Designing a minibinder against an HPt domain

The target is an HPt domain-containing protein from Roseibium.

Target sequence: MAQAKRAVSVAAKQAAPPVDLVQLATSTMGNRDLELQILQMFRTQSRDMLARLSRESDPGARKDLAHTLKGSARALGAAGVASACQSIEDALNRGEEPPLAALAQAVDEATVYIDSLVS

Starting binder: DYYERLAARLRSAIIYILENVDPGDPAARRLKNQLLSRFIDVLAYLANGDDDKEPQRRRIAAH

A model of the two together, with the target as the first chain:
């Protein structure tokens, strides 16, 4: 019978990266050039969407921006960005201040990771 | 399914351009970027489980 301690040790792999490269490889059939193209477009799009979200004052338009970025993030396995977008949508649905700082941190983490892959 | 097949076609078309067309050709670059954007949109649709969304329904014109 495996002990909970051993199960934790086996699961103590390297922390999950900001982009799920296994999911990306599945979507691209392992084509490296396509993977790099997708990563570069996502980096540009996520920065653009964050900037637009920060400038937008209309709650409906802000929800649309967050929803769009959430979808793209899920498609690429960028779970941190997707989760931050979900939190923004949820806060806007409740009429509350959206947590833009959390999204900015998630986008920065994904961007740094992508930069390390494309250099 | 239809969207899975569309994703596969878009993937194949983008890979063909990347492997066979001069990356400096502006028309090819524009087409590649258009196809890539569509590919990401289709992947987003498939990933969201889509209880309530498809790649945009066209608004029906009254004319």
């Amino acid at each position: 019978m495996a002990q909970a301690k051993r199960a934790v040790s086996v699961a103590a792999k390297q922390a999950a990266p900001p982009v799920d490269l296994v999911q990306l490889a599945t979507s691209t059939m392992g084509n490296r050039d396509l993977e790099l193209q997708i990563l570069q477009m996502f980096r540009t799009q996520s920065r653009d969407m964050l900037a637009r979200l920060s400038r937008e004052s209309d709650p409906g338009a802000r929800k649309d921006l967050a929803h769009t970025l959430k979808g793209s993030a899920r498609a690429l396995g960028a779970a941190g960005v997707a989760s931050a977008c979900q939190s923004i949508e949820d806060a806007l649905n409740r009429g509350e201040e959206p947590p833009l700082a959390a999204l900015a941190q998630a986008v920065d983490e994904a961007t740094v990771y992508i930069d390390s892959l494309v250099s | 399914d239809y969207y899975e097949r569309l994703a596969a076609r878009l993937r194949s078309a983008i890979i063909y351009i990347l492997e066979n067309v001069d990356p400096g050709d502006p028309a090819a670059r524009r087409l590649k970027n258009q196809l890539l954007s569509r590919f990401i949109d289709v992947l987003a649709y498939l990933a969201n489980g889509d209880d309530d969304k498809e790649p945009q329904r066209r608004r029906i014109a009254a004319h």

All structures and outcomes here come from computer prediction, and real binding may differ.

Binder E19, on helix 1, just grazes target N31. With the starting design as the parent (the best design so far), what does E19D do?

Result. The prediction is essentially unchanged, and the parent stays. D19 lies near the like charge of target D33, apparently at little cost.

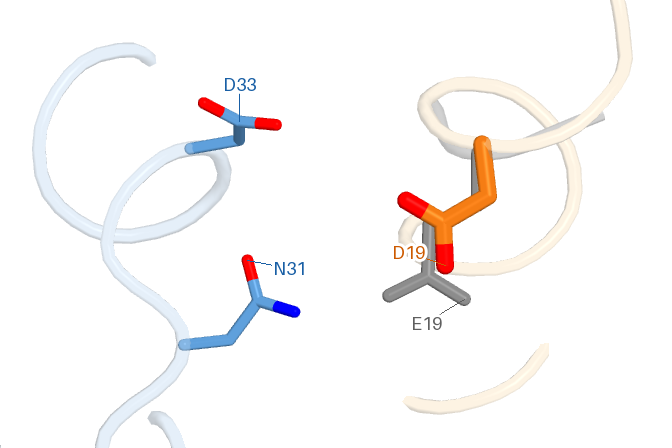
E19D beside target N31 and D33, with the old side chain gray, the new one orange and target residues blue. Only one of the repeated predictions is pictured each time, with dashes for its possible hydrogen bonds; the text counts only contacts that most of the models share.

Binder L43, on helix 2, rests against target S27. How does L43V fare?

Result. The predicted loss is large, and the candidate has no reliable docked position. Valine is shorter and less suited to helices, so it may fail to fill leucine's space.

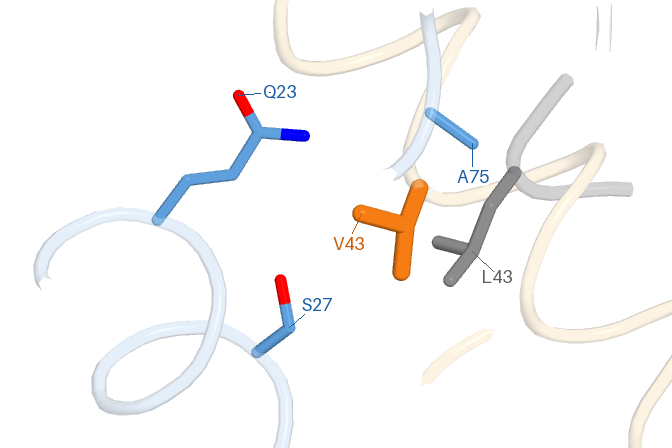
L43V with target Q23, S27 and A75.

On helix 1, binder I15 touches target N31 and L34. What follows from I15Q?

Result. The predicted effect is negative. Q15 hydrogen bonds to N31 but leaves L34, suggesting that the polar bond does not repay the lost hydrophobic contact.

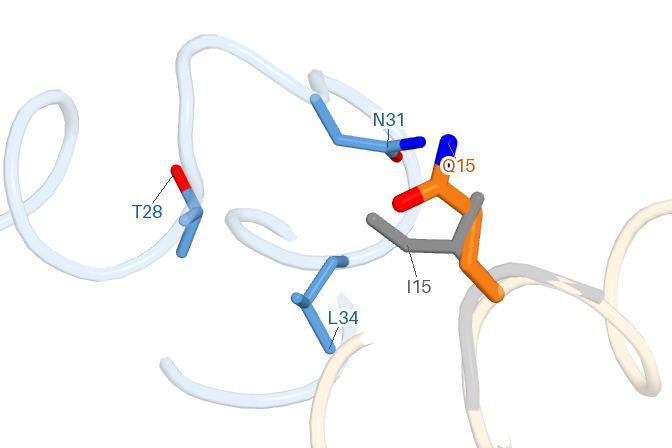
I15Q with target T28, N31 and L34.

Binder R11, also on helix 1, hydrogen bonds to the backbone of target S27 and lies along T28, M29 and L34. What happens with R11L?

Result. This is a large predicted loss, with no dependable placement on the target. Leucine lacks both arginine's reach and its hydrogen-bonding tip, which probably matter here.

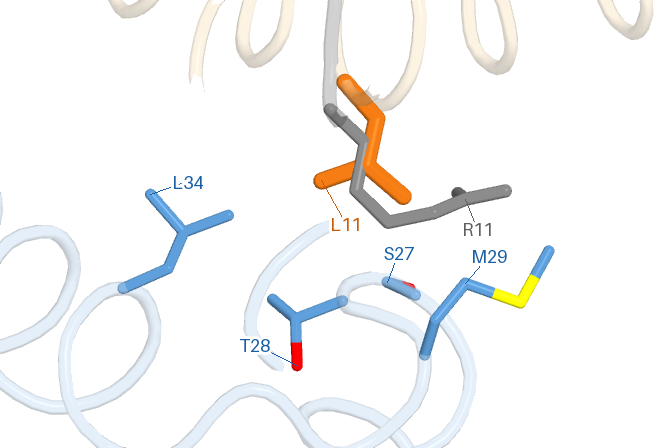
R11L with target S27, T28, M29 and L34.

Binder A44, on helix 2, sits against target G71, while N48 in the following loop brushes G71 and R74. What do A44L and N48D do together?

Result. The predicted effect is strongly negative, and the binding arrangement becomes uncertain. Leucine may crowd the target helix at G71, but the two substitutions cannot be judged separately.

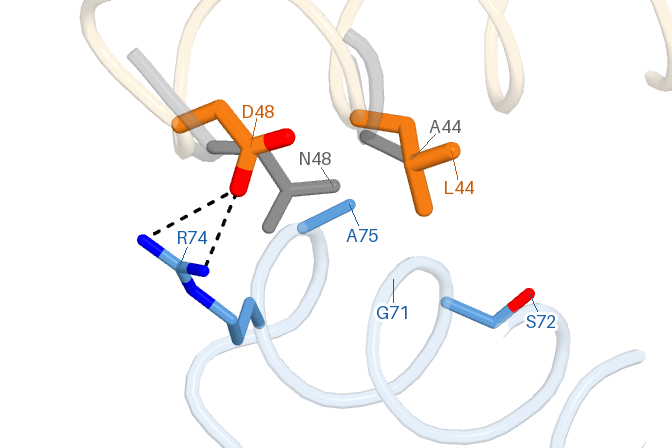
A44L and N48D with target G71, S72, R74 and A75.

Binder E19 has only its faint contact with target N31. How does E19L compare with the parent?

Result. It brings a predicted loss. L19 finds no lasting partner on the target. Since aspartate was tolerated, this peripheral site may prefer a polar side chain.

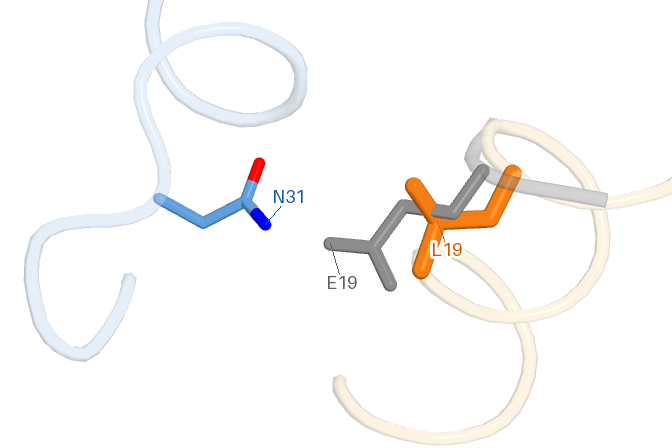
E19L beside target N31.

What if binder A44, next to target G71, is changed by A44V?

Result. The predicted effect is neutral, so the parent stands. V44 reaches target A75 as well as G71, while binder I40 loses target S72. The changes may offset each other.

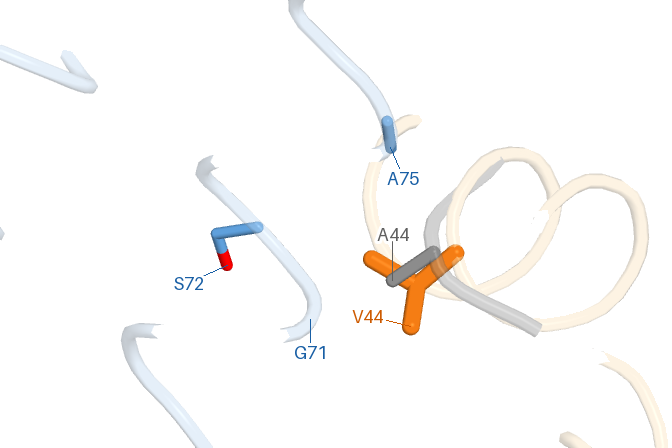
A44V with target G71, S72 and A75.

At the same site facing target G71, what does A44P do?

Result. A predicted loss follows, with no clear docking arrangement. Proline cannot donate a backbone hydrogen bond and may distort helix 2.

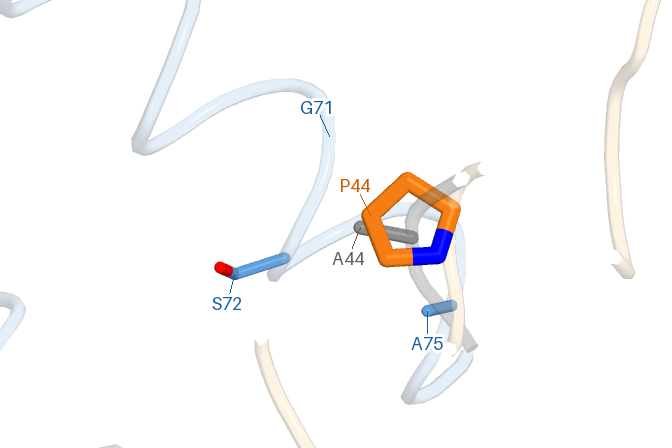
A44P with target G71, S72 and A75.

Binder P55, on helix 3, makes no lasting contact with the target. What is the effect of P55F?

Result. The predicted gain is large, and this candidate becomes the parent. F55 has no consistent target contact either. Elsewhere, binder N48 gains hydrogen bonds to target H67 and binder A44 meets target S72, while binder I40 and L43 lose target S72 and S27. Removing proline may let helix 3 settle differently, though the contacts do not establish this.

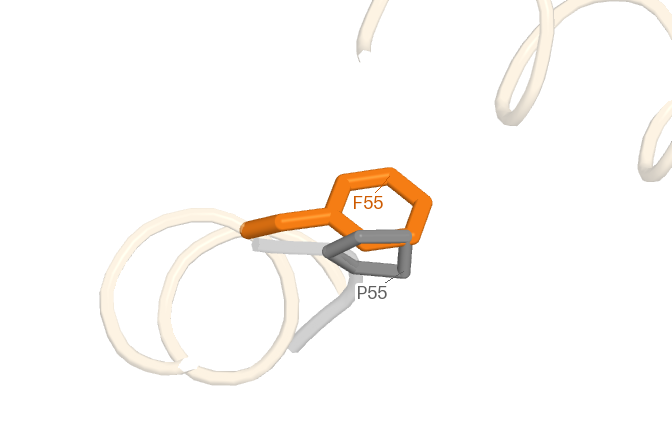
P55F, with the old binder laid onto the new pose and no target residue close enough to draw.

Binder G49, in the loop between helices 2 and 3, has no regular target partner. How does G49P fare?

Result. The predicted effect is positive, and G49P is carried forward. P49 only skims target R74. Binder I40 and L43 recover their lost contacts and N48 meets R74, although L18 leaves target L34, A44 leaves target S72, and N48 loses its bond to the target H67 backbone. Proline may stiffen the loop in a useful shape.

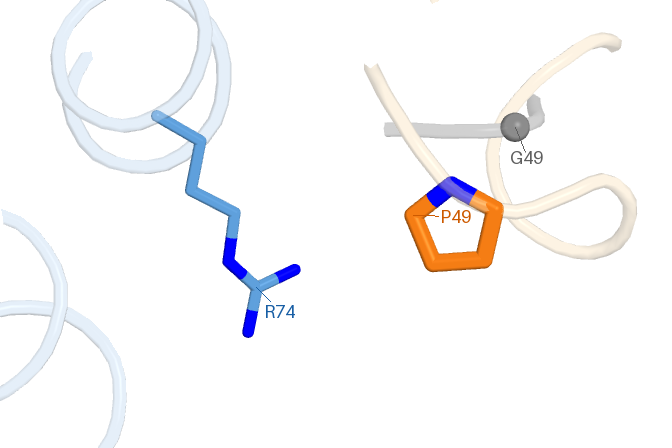
G49P beside target R74.

Binder I40, on helix 2, nestles among target I38, M41 and S72. What does I40E do?

Result. It causes a large predicted loss and leaves no trustworthy model of the complex. Burying a charge against this mostly hydrophobic patch is probably costly.

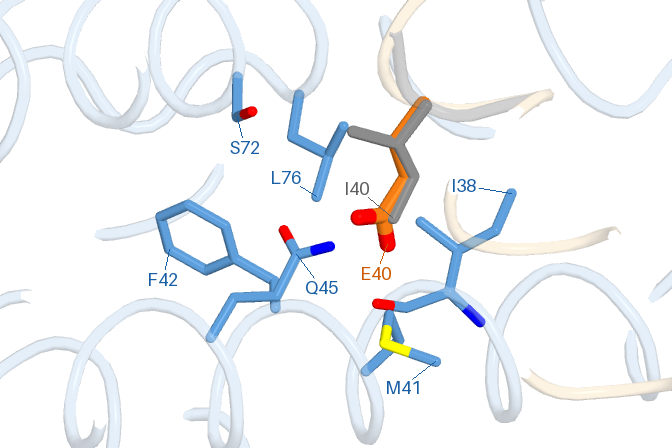
I40E laid onto the parent's pose, with target I38, M41, F42, Q45, S72 and L76.

Binder A47, at the end of helix 2, lightly touches target A75. What comes of A47M?

Result. There is no clear predicted change, and the parent is retained. M47 lies against target Q23 and A75, but binder R59 loses a hydrogen bond to target T68. Extra contact here brings no evident net benefit.

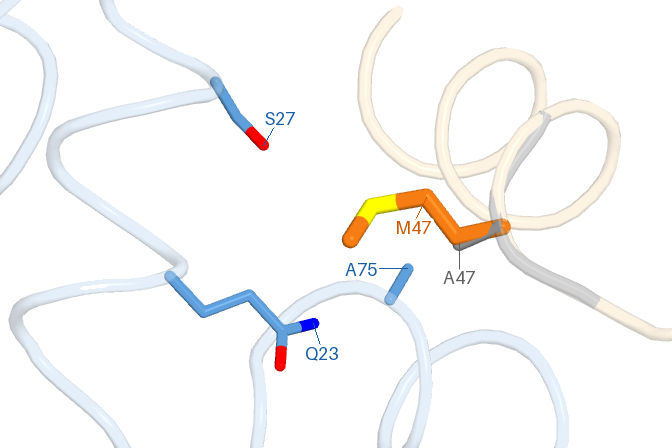
A47M with target Q23, S27 and A75.

In the current parent, binder F55 contacts target D64, H67 and T68, and binder R11 still holds the target's S27 backbone, T28, M29 and L34. What do R11K and F55Y do together?

Result. The pair gives a large predicted loss. K11 keeps only T28 and L34, and Y55 loses T68. Binder D51 gains salt bridges to target K70 and R74, while binder N48 loses target G71 and R74 and binder D52 loses its packing against H67. Given R11L, the missing arginine is a plausible cause, but tyrosine may contribute.

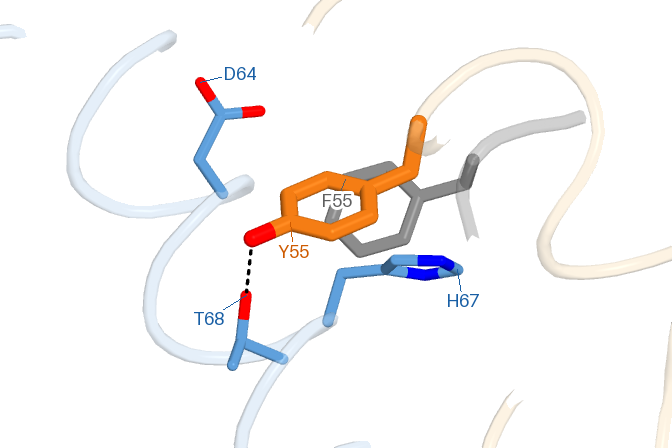
F55Y with target D64, H67 and T68.

Binder Q56, on helix 3, makes only glancing contact with target G71. How does Q56W compare?

Result. A predicted gain makes this the new parent. W56 covers target T68 and G71, even as binder I40, A44 and N48 lose contact with target S72, G71 and R74, respectively. Glycine has no side chain, so it probably leaves room for the broad ring to lie against the helix.

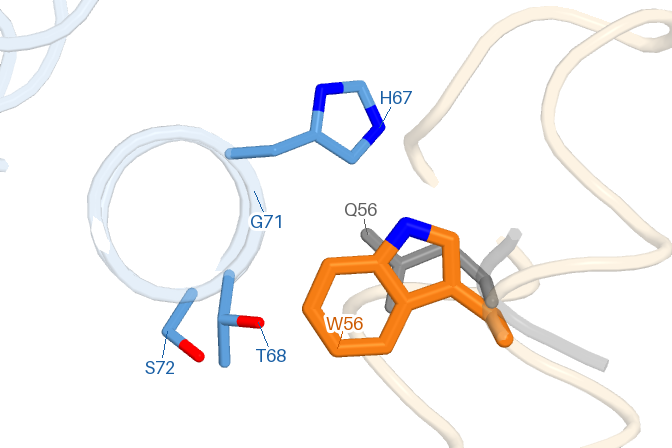
Q56W with target H67, T68, G71 and S72.

Binder F55 now touches target H67 and T68, and W56 touches T68 and G71. What happens with F55I and W56I?

Result. The predicted effect is negative. I55 keeps only H67, and I56 has no persistent contact. Binder I40 and A47 also lose target L76 and A75. Some contacts appear, including a salt bridge from binder D52 to target K70, but do not compensate. Isoleucines seem too small to replace the rings, though neither substitution is isolated.

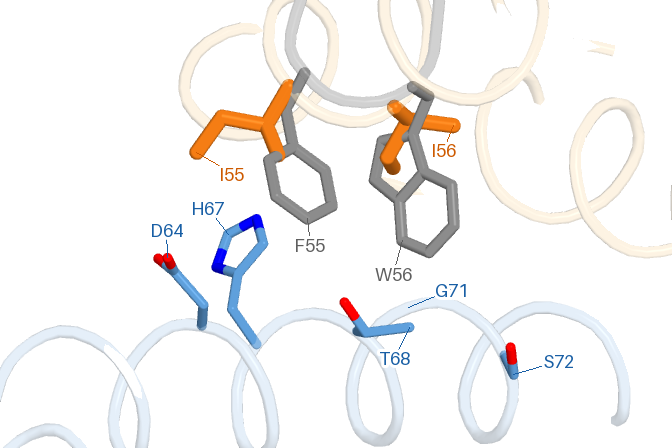
F55I and W56I with target D64, H67, T68, G71 and S72.

Binder S37, on helix 2, just reaches target M41 and Q45, and loop residue N48 is marginally in touch with target G71 and R74. What do S37V and N48A do?

Result. Together they yield a predicted gain, and both pass into the parent. V37 presses against M41, while A48 has no stable target contact. Valine plausibly suits the nonpolar methionine, but the credit belongs to the pair.

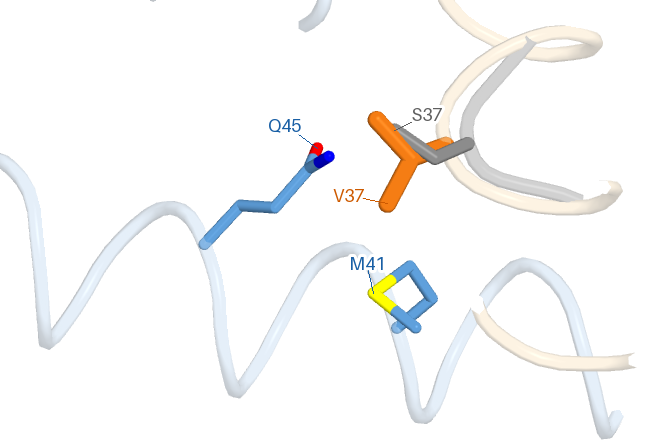
S37V with target M41 and Q45.

Binder I15 lies against target N31 and L34, and binder R59, on helix 3, against target T68. How does a candidate with I15E and R59K fare?

Result. The prediction is about level, and neither substitution is kept. E15 hydrogen bonds to N31 but gives up L34, as glutamine did, and binder R11 loses its bond to target S27. K59 stays against T68 and adds a hydrogen bond to it, which may balance those losses.

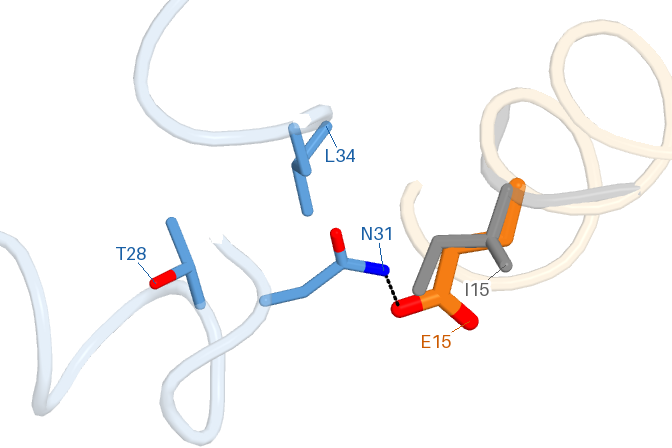
I15E with target T28, N31 and L34.

Binder F39, on helix 2, contacts target I38, and binder D52, on helix 3, touches and hydrogen bonds to target H67. What is the effect of F39V with D52S?

Result. The predicted effect is neutral, leaving the parent in place. V39 still meets I38, while S52 hardly reaches H67. Neither the ring nor the hydrogen bond appears essential, although they were only removed together.

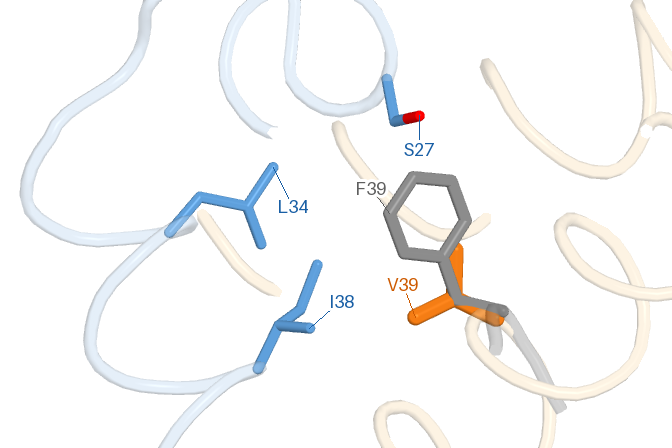
F39V with target S27, L34 and I38.

The best design overall carries S37V, N48A, G49P, P55F and Q56W. It shows a large predicted gain over the start and has a confidently modelled interface.

Final binder: DYYERLAARLRSAIIYILENVDPGDPAARRLKNQLLVRFIDVLAYLAAPDDDKEFWRRRIAAH

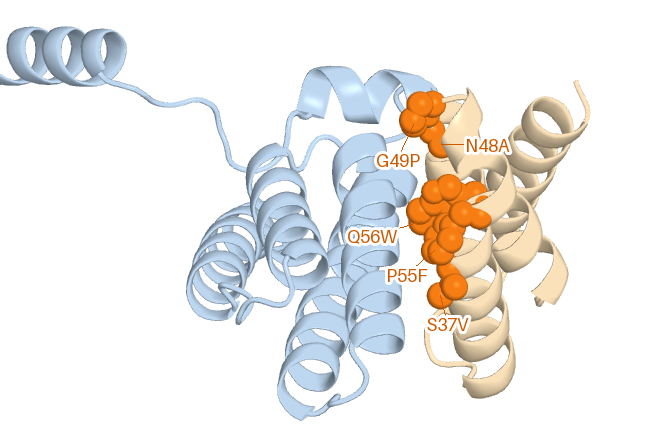
The final complex, with the target pale blue, the binder pale orange and side chains that differ from the start as orange spheres.

The predictions favor a binder with a hydrophobic center. On helix 2, binder L36, V37 and I40 cover target M41, with L36 and I40 also meeting target I38, I40 reaching L76, and L43 resting on target S27. On helix 1, they favor arginine at 11 for the target's S27 backbone and nonpolar residues such as I14 and I15 against target L34. On helix 3, they favor aromatic rings at 55 and 56 over target H67, T68 and G71, with proline at 49 in the preceding loop.

Binder position 44 accepts alanine or valine, position 19 accepts either acidic residue, and 39, 47 and 52 appear to allow some variation. The predictions argue against a charge at 40, valine at 43, proline at 44 or 55, leucine at 19, and replacing R11. Added hydrogen bonds or salt bridges do not by themselves promise a predicted gain, especially when they come at the cost of close packing.